# Refining a Helical Minibinder against a DUF4440 Domain Protein

## The target and its site

The target was a DUF4440 domain-containing protein from a Flavobacteriaceae bacterium; the sequence used may have been only one domain of it. The binder was a minibinder of 87 residues. Every structure and every outcome below was computed; none of the binding was tested in an assay.

Target sequence: MLQSTVKQTHNMKNFIALTFIILLQACDSNTIDVEAIVIVNNEKWVNNYNSGNAKGIADLHTTDAVVIPPHADFVVGREAIQKMYEDEIEMGKGTLDLKTLEVLHQGQYAYETGLYDIQMTVDQELIQDNGKYIVVWEKQSDGKWLCKKDIWNTNLEQP

Starting binder sequence: MDNDEEQELLAAKLFKEVSEEVDPSELSKEAADILLFFRYFLFKRPEEISEEGIDELRDEPVFSGLGFSEEDIDEALEIAKEVLRKL

Predicted starting complex, target first:
């Protein structure tokens, strides 16, 4: 068991560092859980994608957001982002899954690294893609967190 | 099935039933968002899947930080507890 070995070798130093981490995490237990916000936003993103609601996806973006898809130019602004998702959804019924690996929060920004999986049925043929992404989330003046930047690329072999 | 697996199965049933039992037209957008936070917190703490554990979720700092009203939090709490009672 990797965890038990690591715990034993650093007992005294880890106790002092753990005391500081516990004090900071006790303050964190009274602070806003930005990771929870990102995960809930991703669930809303998935629900909107899987129900074909491109506007619902676009509404999770800032008005000036930039989406950076592979093999294409930037998609700039909420209206263009909505159009991009409308076009994708129109090609076929898809199922999106997202898995958050890490959220780094600093100030008004959160930096999410994650994995995506998309399955789409087009003319009864299953088409699959999977890959990884970074999303930059921005805190708005009303306290909501919206996607400011979204970049992803596939794990699949290049055509 | 051991106790940990039983709790994880219960959590999965709870969130499936919440999505199927609630008429979206009868639920405020804010209460629906709070239910997604409940899903996240209860999946992280499956041993707290109980009416008492759900009640304690009202104290999560994220809700005041995002400006949810006590009325919307209460609506979401009651829905989650009603679904739990049916499981």
């Amino acid at each position: 068991m990797l965890q038990s070995t690591v715990k034993q070798t650093h007992n005294m130093k880890n106790f002092i560092a753990l005391t500081f981490i516990i004090l900071l995490q006790a303050c964190d237990s009274n602070t806003i859980d930005v990771e929870a916000i990102v995960i809930v936003n991703n669930e809303k993103w998935v629900n909107n994608y899987n129900s074909g609601n491109a506007k619902g996806i676009a509404d999770l973006h800032t008005t000036d957001a930039v989406v950076i898809p592979p093999h294409a130019d930037f998609v700039v602004g909420r209206e263009a982002i909505q159009k991009m998702y409308e076009d994708e959804i129109e090609m076929g019924k898809g199922t999106l899954d997202l898995k958050t690996l890490e959220v780094l929060h600093q100030g008004q920004y959160a930096y999410e690294t994650g994995l995506y999986d998309i399955q789409m049925t087009v003319d009864q043929e299953l088409i699959q893609d999977n890959g990884k992404y970074i999303v930059v989330w921005e805190k708005q003046s009303d306290g909501k967190w919206l996607c400011k930047k979204d970049i992803w690329n596939t794990n699949l072999e290049q055509p | 099935m051991d106790n940990d697996e039983e709790q994880e199965l219960l959590a999965a049933k709870l969130f499936k039933e919440v999505s199927e039992e609630v008429d979206p037209s009868e639920l405020s957008k804010e209460a629906a968002d709070i239910l997604l936070f409940f899903r996240y917190f209860l999946f992280k703490r499956p041993e707290e899947i109980s009416e008492e554990g759900i009640d304690e979720l009202r104290d999560e700092p994220v809700f005041s930080g995002l400006g949810f009203s006590e009325e919307d939090i209460d609506e979401a709490l009651e829905i989650a507890k009603e679904v739990l009672r049916k499981l």

The site centred on a target helix that offered Ala36, Ile37, Ile39 and Val40 as a greasy surface, with the charged residues Glu43 and Lys44 further along. Just before it lay a loop containing Thr31, Ile32 and Asp33.

The starting binder met this surface mainly with its helix 2. Binder Leu36, Phe37, Tyr40 and Phe41 covered the greasy part, while binder Asp33 and Arg39 formed salt bridges with target Lys44 and Glu43. Binder helix 4 added Pro61, Val62 and Leu66, which touched target residues Asn30, Thr31 and Ile37. This design was the first baseline.

## Helix 2 against the target helix

The first mutant carried valine in place of Phe37, in the middle of binder helix 2. On affinity, the prediction was flagged as sharply down, so the baseline stood. Phe37 had lain against target Ala36, Ile37 and Val40; the model could not place the valine mutant with confidence, so no new contacts could be read. Valine is smaller and has no aromatic ring, and it probably covered too little of this greasy surface.

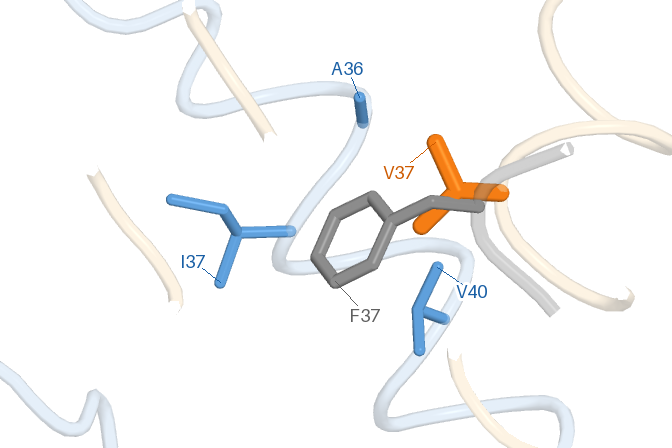
Valine in place of binder Phe37, with the old side chain in gray, the new one in orange, and target residues Ala36, Ile37 and Val40 in blue. Here and below, any dashes link polar atoms that lie close in one sampled model; a bond that most other predictions lack is treated as absent in the text.

The next mutant had tyrosine in place of Phe41, further along the same helix. Seemingly, its affinity for the target was far lower than the baseline's, and the substitution was dropped. Phe41 had touched target Ala36, but the mutant's own placement was too uncertain to show what tyrosine did there. The substitution added a single hydroxyl to the ring, so a likely reason is that this polar group was unwelcome beside a small, greasy residue.

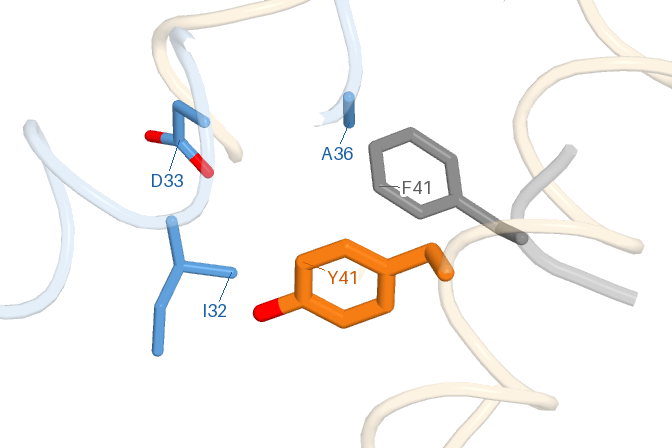
Tyrosine in place of binder Phe41, shown with target residues Ile32, Asp33 and Ala36.

In the third mutant, glutamate took the place of Tyr40. The model suggested that this substitution left affinity for the target far lower than before, and the baseline was kept. Tyr40 had rested on target Ala36 and Ile39, and with glutamate no dependable arrangement of the two proteins emerged. A negative charge is poorly matched to two nonpolar neighbors, which may account for the loss.

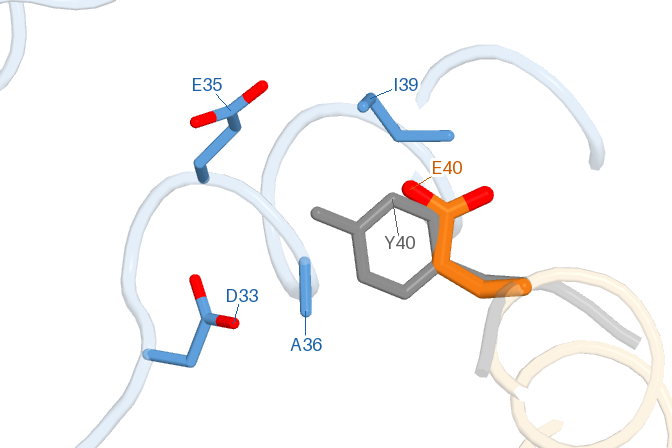
Glutamate in place of binder Tyr40, laid onto the earlier design's pose, with target residues Asp33, Glu35, Ala36 and Ile39.

Methionine in place of Leu36 came next, also on helix 2. The affinity flag for this mutant pointed steeply down, again as a prediction, and the baseline was unchanged. Leu36 had sat against target Val40 and Glu43. Methionine is also nonpolar and of similar size, so the old contacts do not explain so large a drop, and the mutant yielded no trustworthy pose that might have done so.

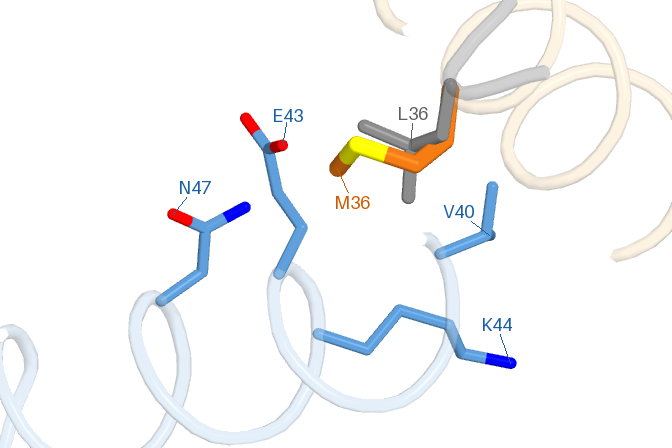
Methionine in place of binder Leu36, laid onto the earlier design's pose, with target residues Val40, Glu43, Lys44 and Asn47.

The fifth mutant placed asparagine at Asp33, near the start of helix 2. Its affinity for the target was seemingly much lower than that of the baseline, which was retained. Binder Asp33 had both touched target Lys44 and formed a salt bridge with it. Asparagine is close to aspartate in size but carries no charge, so it could not have kept that salt bridge; this probably contributed to the loss, although the mutant's position was not resolved well enough to check.

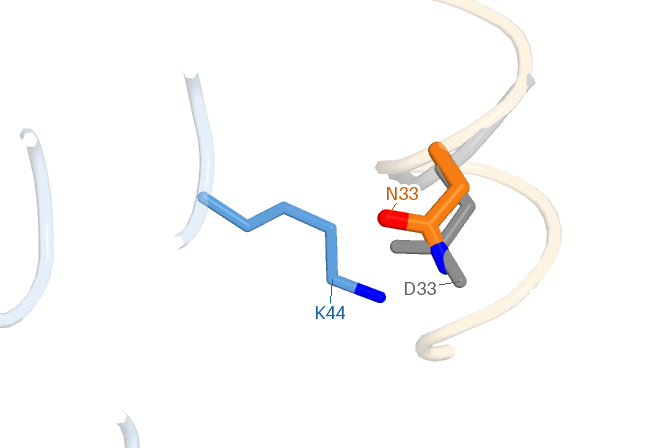
Asparagine in place of binder Asp33, laid onto the earlier design's pose, with target residue Lys44.

The sixth mutant combined three substitutions: phenylalanine in place of Tyr40, valine in place of Phe41, and arginine in place of Pro61 on helix 4. The model suggested that together they left affinity far below its earlier level, so none was carried forward. Tyr40 had contacted target Ala36 and Ile39, Phe41 had contacted Ala36, and Pro61 had contacted Asn30 and Thr31. No reliable pose was found for the mutant, and with three changes made at once the loss cannot be assigned to any of them.

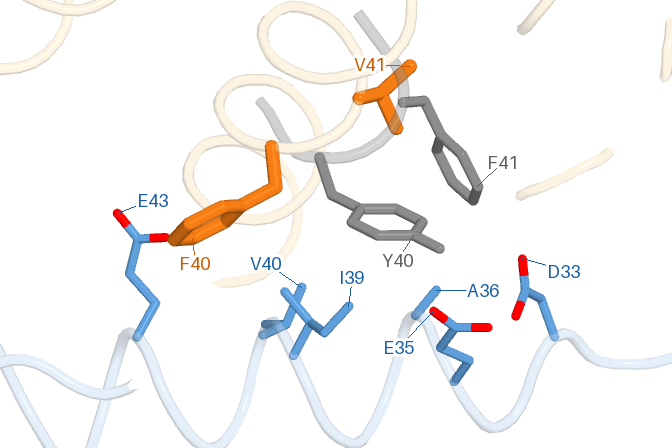
Phenylalanine in place of binder Tyr40 and valine in place of Phe41, laid onto the earlier design's pose, with target residues Asp33, Glu35, Ala36, Ile39, Val40 and Glu43.

Proline in place of Tyr40 was a single substitution at a position already visited. The prediction flagged affinity as far down, and the baseline remained. The tyrosine's contacts with target Ala36 and Ile39 could not be traced in the mutant, whose placement was unsure. Proline fits poorly inside a helix, so it may have disturbed helix 2 as well as removing the aromatic ring.

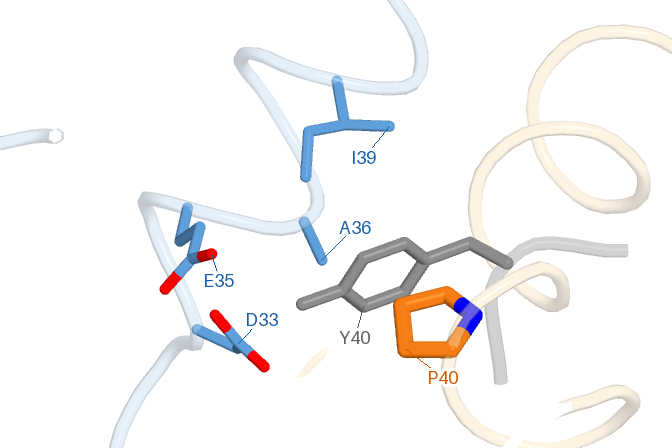
Proline in place of binder Tyr40, laid onto the earlier design's pose, with target residues Asp33, Glu35, Ala36 and Ile39.

The eighth mutant returned to position 37, with tyrosine in place of Phe37. Seemingly, its affinity for the target was far higher than the baseline's, and it became the new baseline. Tyrosine touched the same three target residues as phenylalanine had: Ala36, Ile37 and Val40. The aromatic ring was kept and a hydroxyl was added, but the unchanged contacts do not show why the predicted gain was so large.

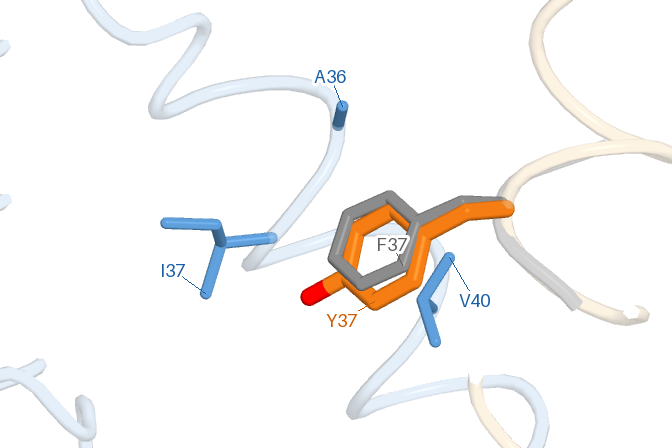
Tyrosine in place of binder Phe37, with target residues Ala36, Ile37 and Val40.

Leucine in place of the new Tyr37 followed. The model suggested that this left affinity for the target far lower than before, so Tyr37 stayed. The tyrosine's contacts with target Ala36, Ile37 and Val40 had no confidently modelled counterpart in the mutant. Like valine earlier, leucine is greasy but not aromatic, which suggests that this position needed a ring and not merely a nonpolar side chain.

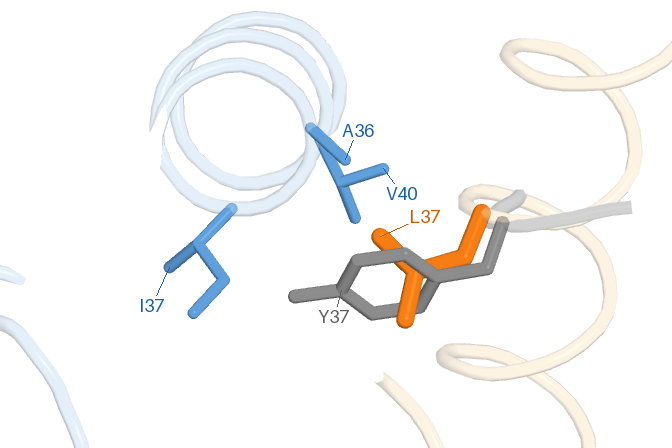
Leucine in place of binder Tyr37, laid onto the earlier design's pose, with target residues Ala36, Ile37 and Val40.

## Helix 4 and the residues behind the interface

Attention now passed to binder helix 4, where glutamine replaced Leu66. The predicted affinity flag was up, a plain improvement, and the mutant became the baseline. Leu66 had touched target Ile37; Gln66 kept that contact, and the binder's backbone at this position gained a hydrogen bond to Lys144, on a target strand. Nearby, binder Val62 exchanged a contact with target Ile32 for one with Asp33. A polar side chain perhaps suited this mixed edge of the site better than leucine did.

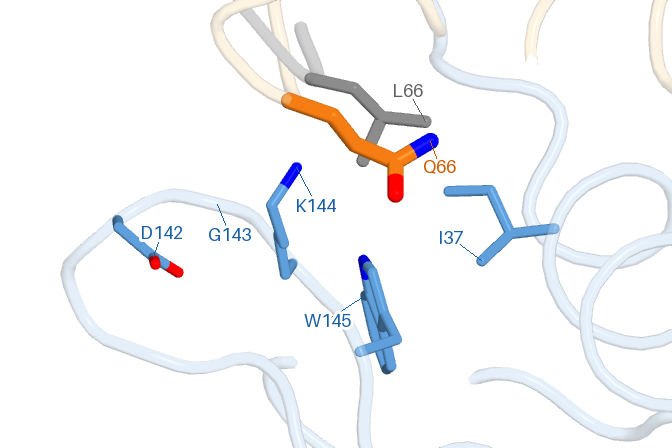
Glutamine in place of binder Leu66, with target residues Ile37, Asp142, Gly143, Lys144 and Trp145.

The next mutant carried glutamate in place of Leu9, on binder helix 1. Its affinity for the target was seemingly about the same as the baseline's, and the substitution was not adopted. Neither leucine nor glutamate made a lasting contact with the target. This distance from the interface probably explains why even a change from greasy to charged mattered so little.

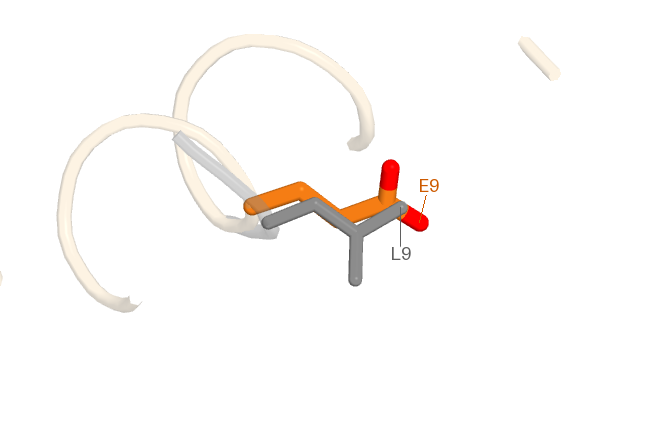
Glutamate in place of binder Leu9, a position with no target residue close enough to be drawn.

Isoleucine in place of Leu35 was a subtler substitution, on helix 2. The model suggested that affinity for the target fell below its earlier level, a plain loss though not a drastic one, and the baseline held. Neither side chain had a steady target contact. Elsewhere, binder Gln66 gained a contact with target Gly143, and binder Phe68 gained one with Lys144, so the contacts do not explain the decline.

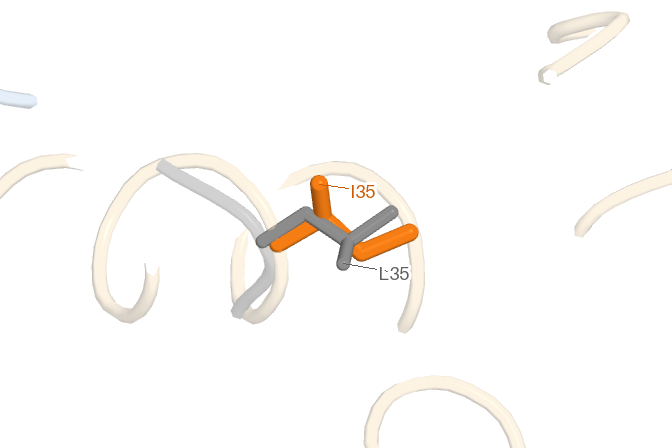
Isoleucine in place of binder Leu35, with the old binder laid onto the new pose and no target residue close enough to be drawn.

## Charged and polar changes along helix 2

The next mutant combined asparagine in place of Asp33, histidine in place of Tyr37 and asparagine in place of Tyr40. Its affinity was flagged as far down in the prediction, and the baseline was left alone. The three original residues had supplied the salt bridge to target Lys44 and the contacts with Ala36, Ile37, Ile39 and Val40. The mutant gave no firm pose, and its loss cannot be divided among the substitutions, although asparagine at position 33 had also failed alone in the earlier background.

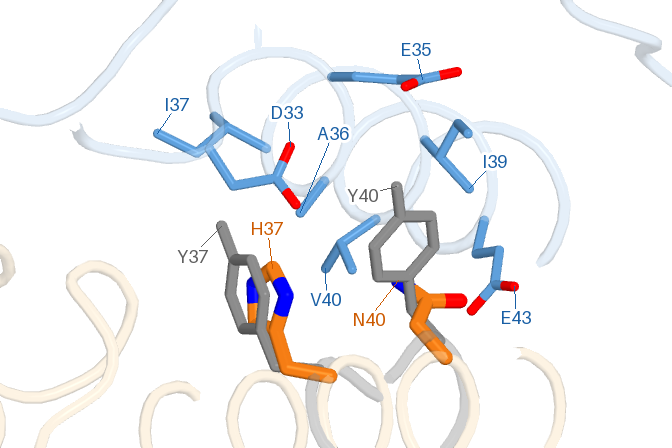
Asparagine in place of binder Tyr40 and histidine in place of Tyr37, laid onto the earlier design's pose, with target residues Asp33, Glu35, Ala36, Ile37, Ile39, Val40 and Glu43.

Another triple mutant had arginine in place of Asp4 on helix 1, aspartate in place of Glu30 on helix 2, and lysine in place of Arg39. Seemingly, its affinity for the target was higher than the baseline's by a plain margin, and all three substitutions were carried forward. Positions 4 and 30 had no steady target contact before or after. Lys39 kept the salt bridge with target Glu43 and also lay against it, while binder Phe68 gained a contact with target Lys144. Lysine preserved the positive charge that Glu43 favors, but no single substitution can be credited with the gain.

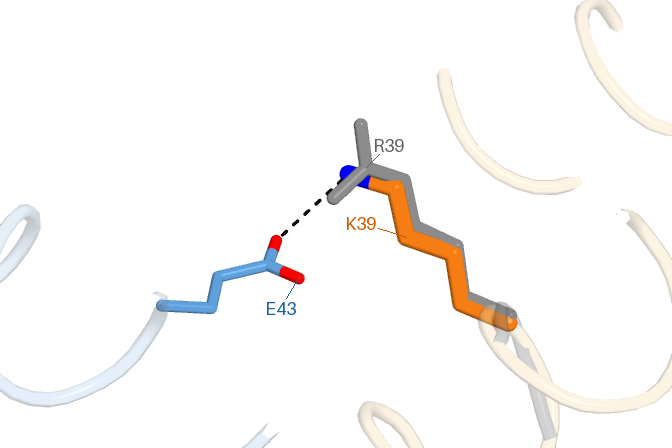
Lysine in place of binder Arg39, with target residue Glu43.

The following mutant had glutamate in place of Asp33, isoleucine in place of Tyr40 and alanine in place of Gln66. The model suggested that this set left affinity far lower than before, and the baseline was kept. Glu33 retained the salt bridge with target Lys44, and Ile40 still touched Ala36 and Ile39. Ala66, however, lost the contacts Gln66 had made with target Ile37, Gly143 and Lys144, and binder Phe68 also lost Lys144. Alanine's short side chain may have been part of the trouble, but the three effects were not separated.

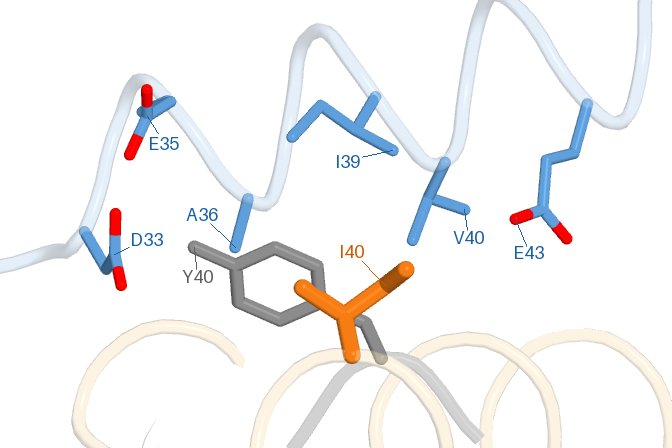
Isoleucine in place of binder Tyr40, with target residues Asp33, Glu35, Ala36, Ile39, Val40 and Glu43.

## The loop after helix 4

The last mutant placed lysine at Phe68, in the loop beyond helix 4. The affinity flag was again a predicted one, and it pointed far down, so Phe68 was kept. Phe68 had rested against target Lys144, whereas Lys68 made no steady contact. Binder Gln66 also lost its contact with Lys144, and binder Lys39 no longer lay against target Glu43. Two positive charges repel each other, which probably made lysine a poor partner for Lys144.

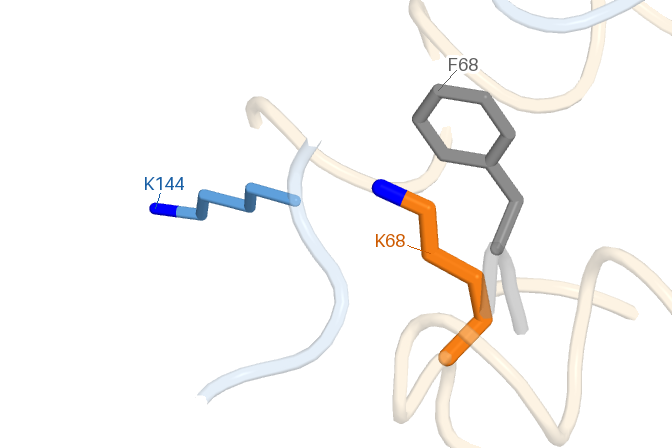
Lysine in place of binder Phe68, with target residue Lys144.

## The finished interface

The best design overall was therefore the baseline that entered the last two trials. It differed from the start by arginine at position 4, aspartate at 30, tyrosine at 37, lysine at 39 and glutamine at 66, and its predicted affinity was far higher.

Final binder sequence: MDNREEQELLAAKLFKEVSEEVDPSELSKDAADILLYFKYFLFKRPEEISEEGIDELRDEPVFSGQGFSEEDIDEALEIAKEVLRKL

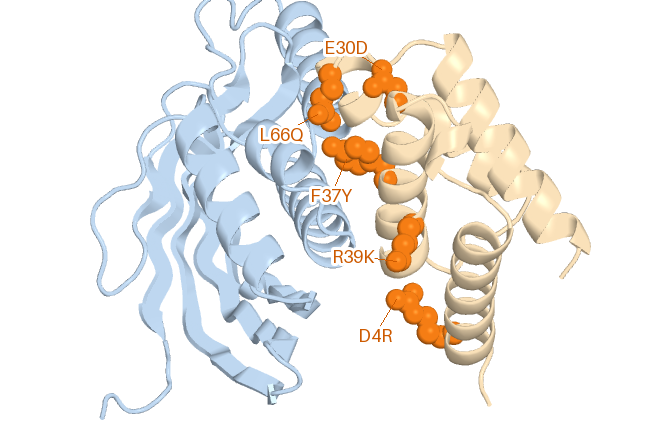
The whole final complex, with the target in pale blue, the binder in pale orange, and the side chains that differ from the start as orange spheres.

## What this target wants from a binder

The predictions favor a binder helix with a greasy, largely aromatic face laid along target Ala36, Ile37, Ile39 and Val40. Position 37 carries much of the lesson: tyrosine was preferred to phenylalanine, while valine and leucine each failed alone. Tyrosine is also the safest choice at position 40, where glutamate and proline failed singly; phenylalanine, asparagine and isoleucine were tried only in company, so their own effects remain open. Phenylalanine at 41 and leucine at 36 are best kept, since even the close relatives tyrosine and methionine were predicted to do badly there.

Charge belongs at the edges. An acid at position 33 suits target Lys44, and its neutral counterpart, asparagine, should be avoided; aspartate is the proven choice within these predictions, as glutamate was never tested alone. A basic residue at 39 suits target Glu43, with lysine favored only as part of a group.

Around target Lys144, the predictions favor glutamine at 66 and phenylalanine at 68, and they warn against a positive charge at 68. Away from the contacts, position 9 tolerated change, but position 35 did not welcome isoleucine, so a residue that does not touch the target is not always free to vary.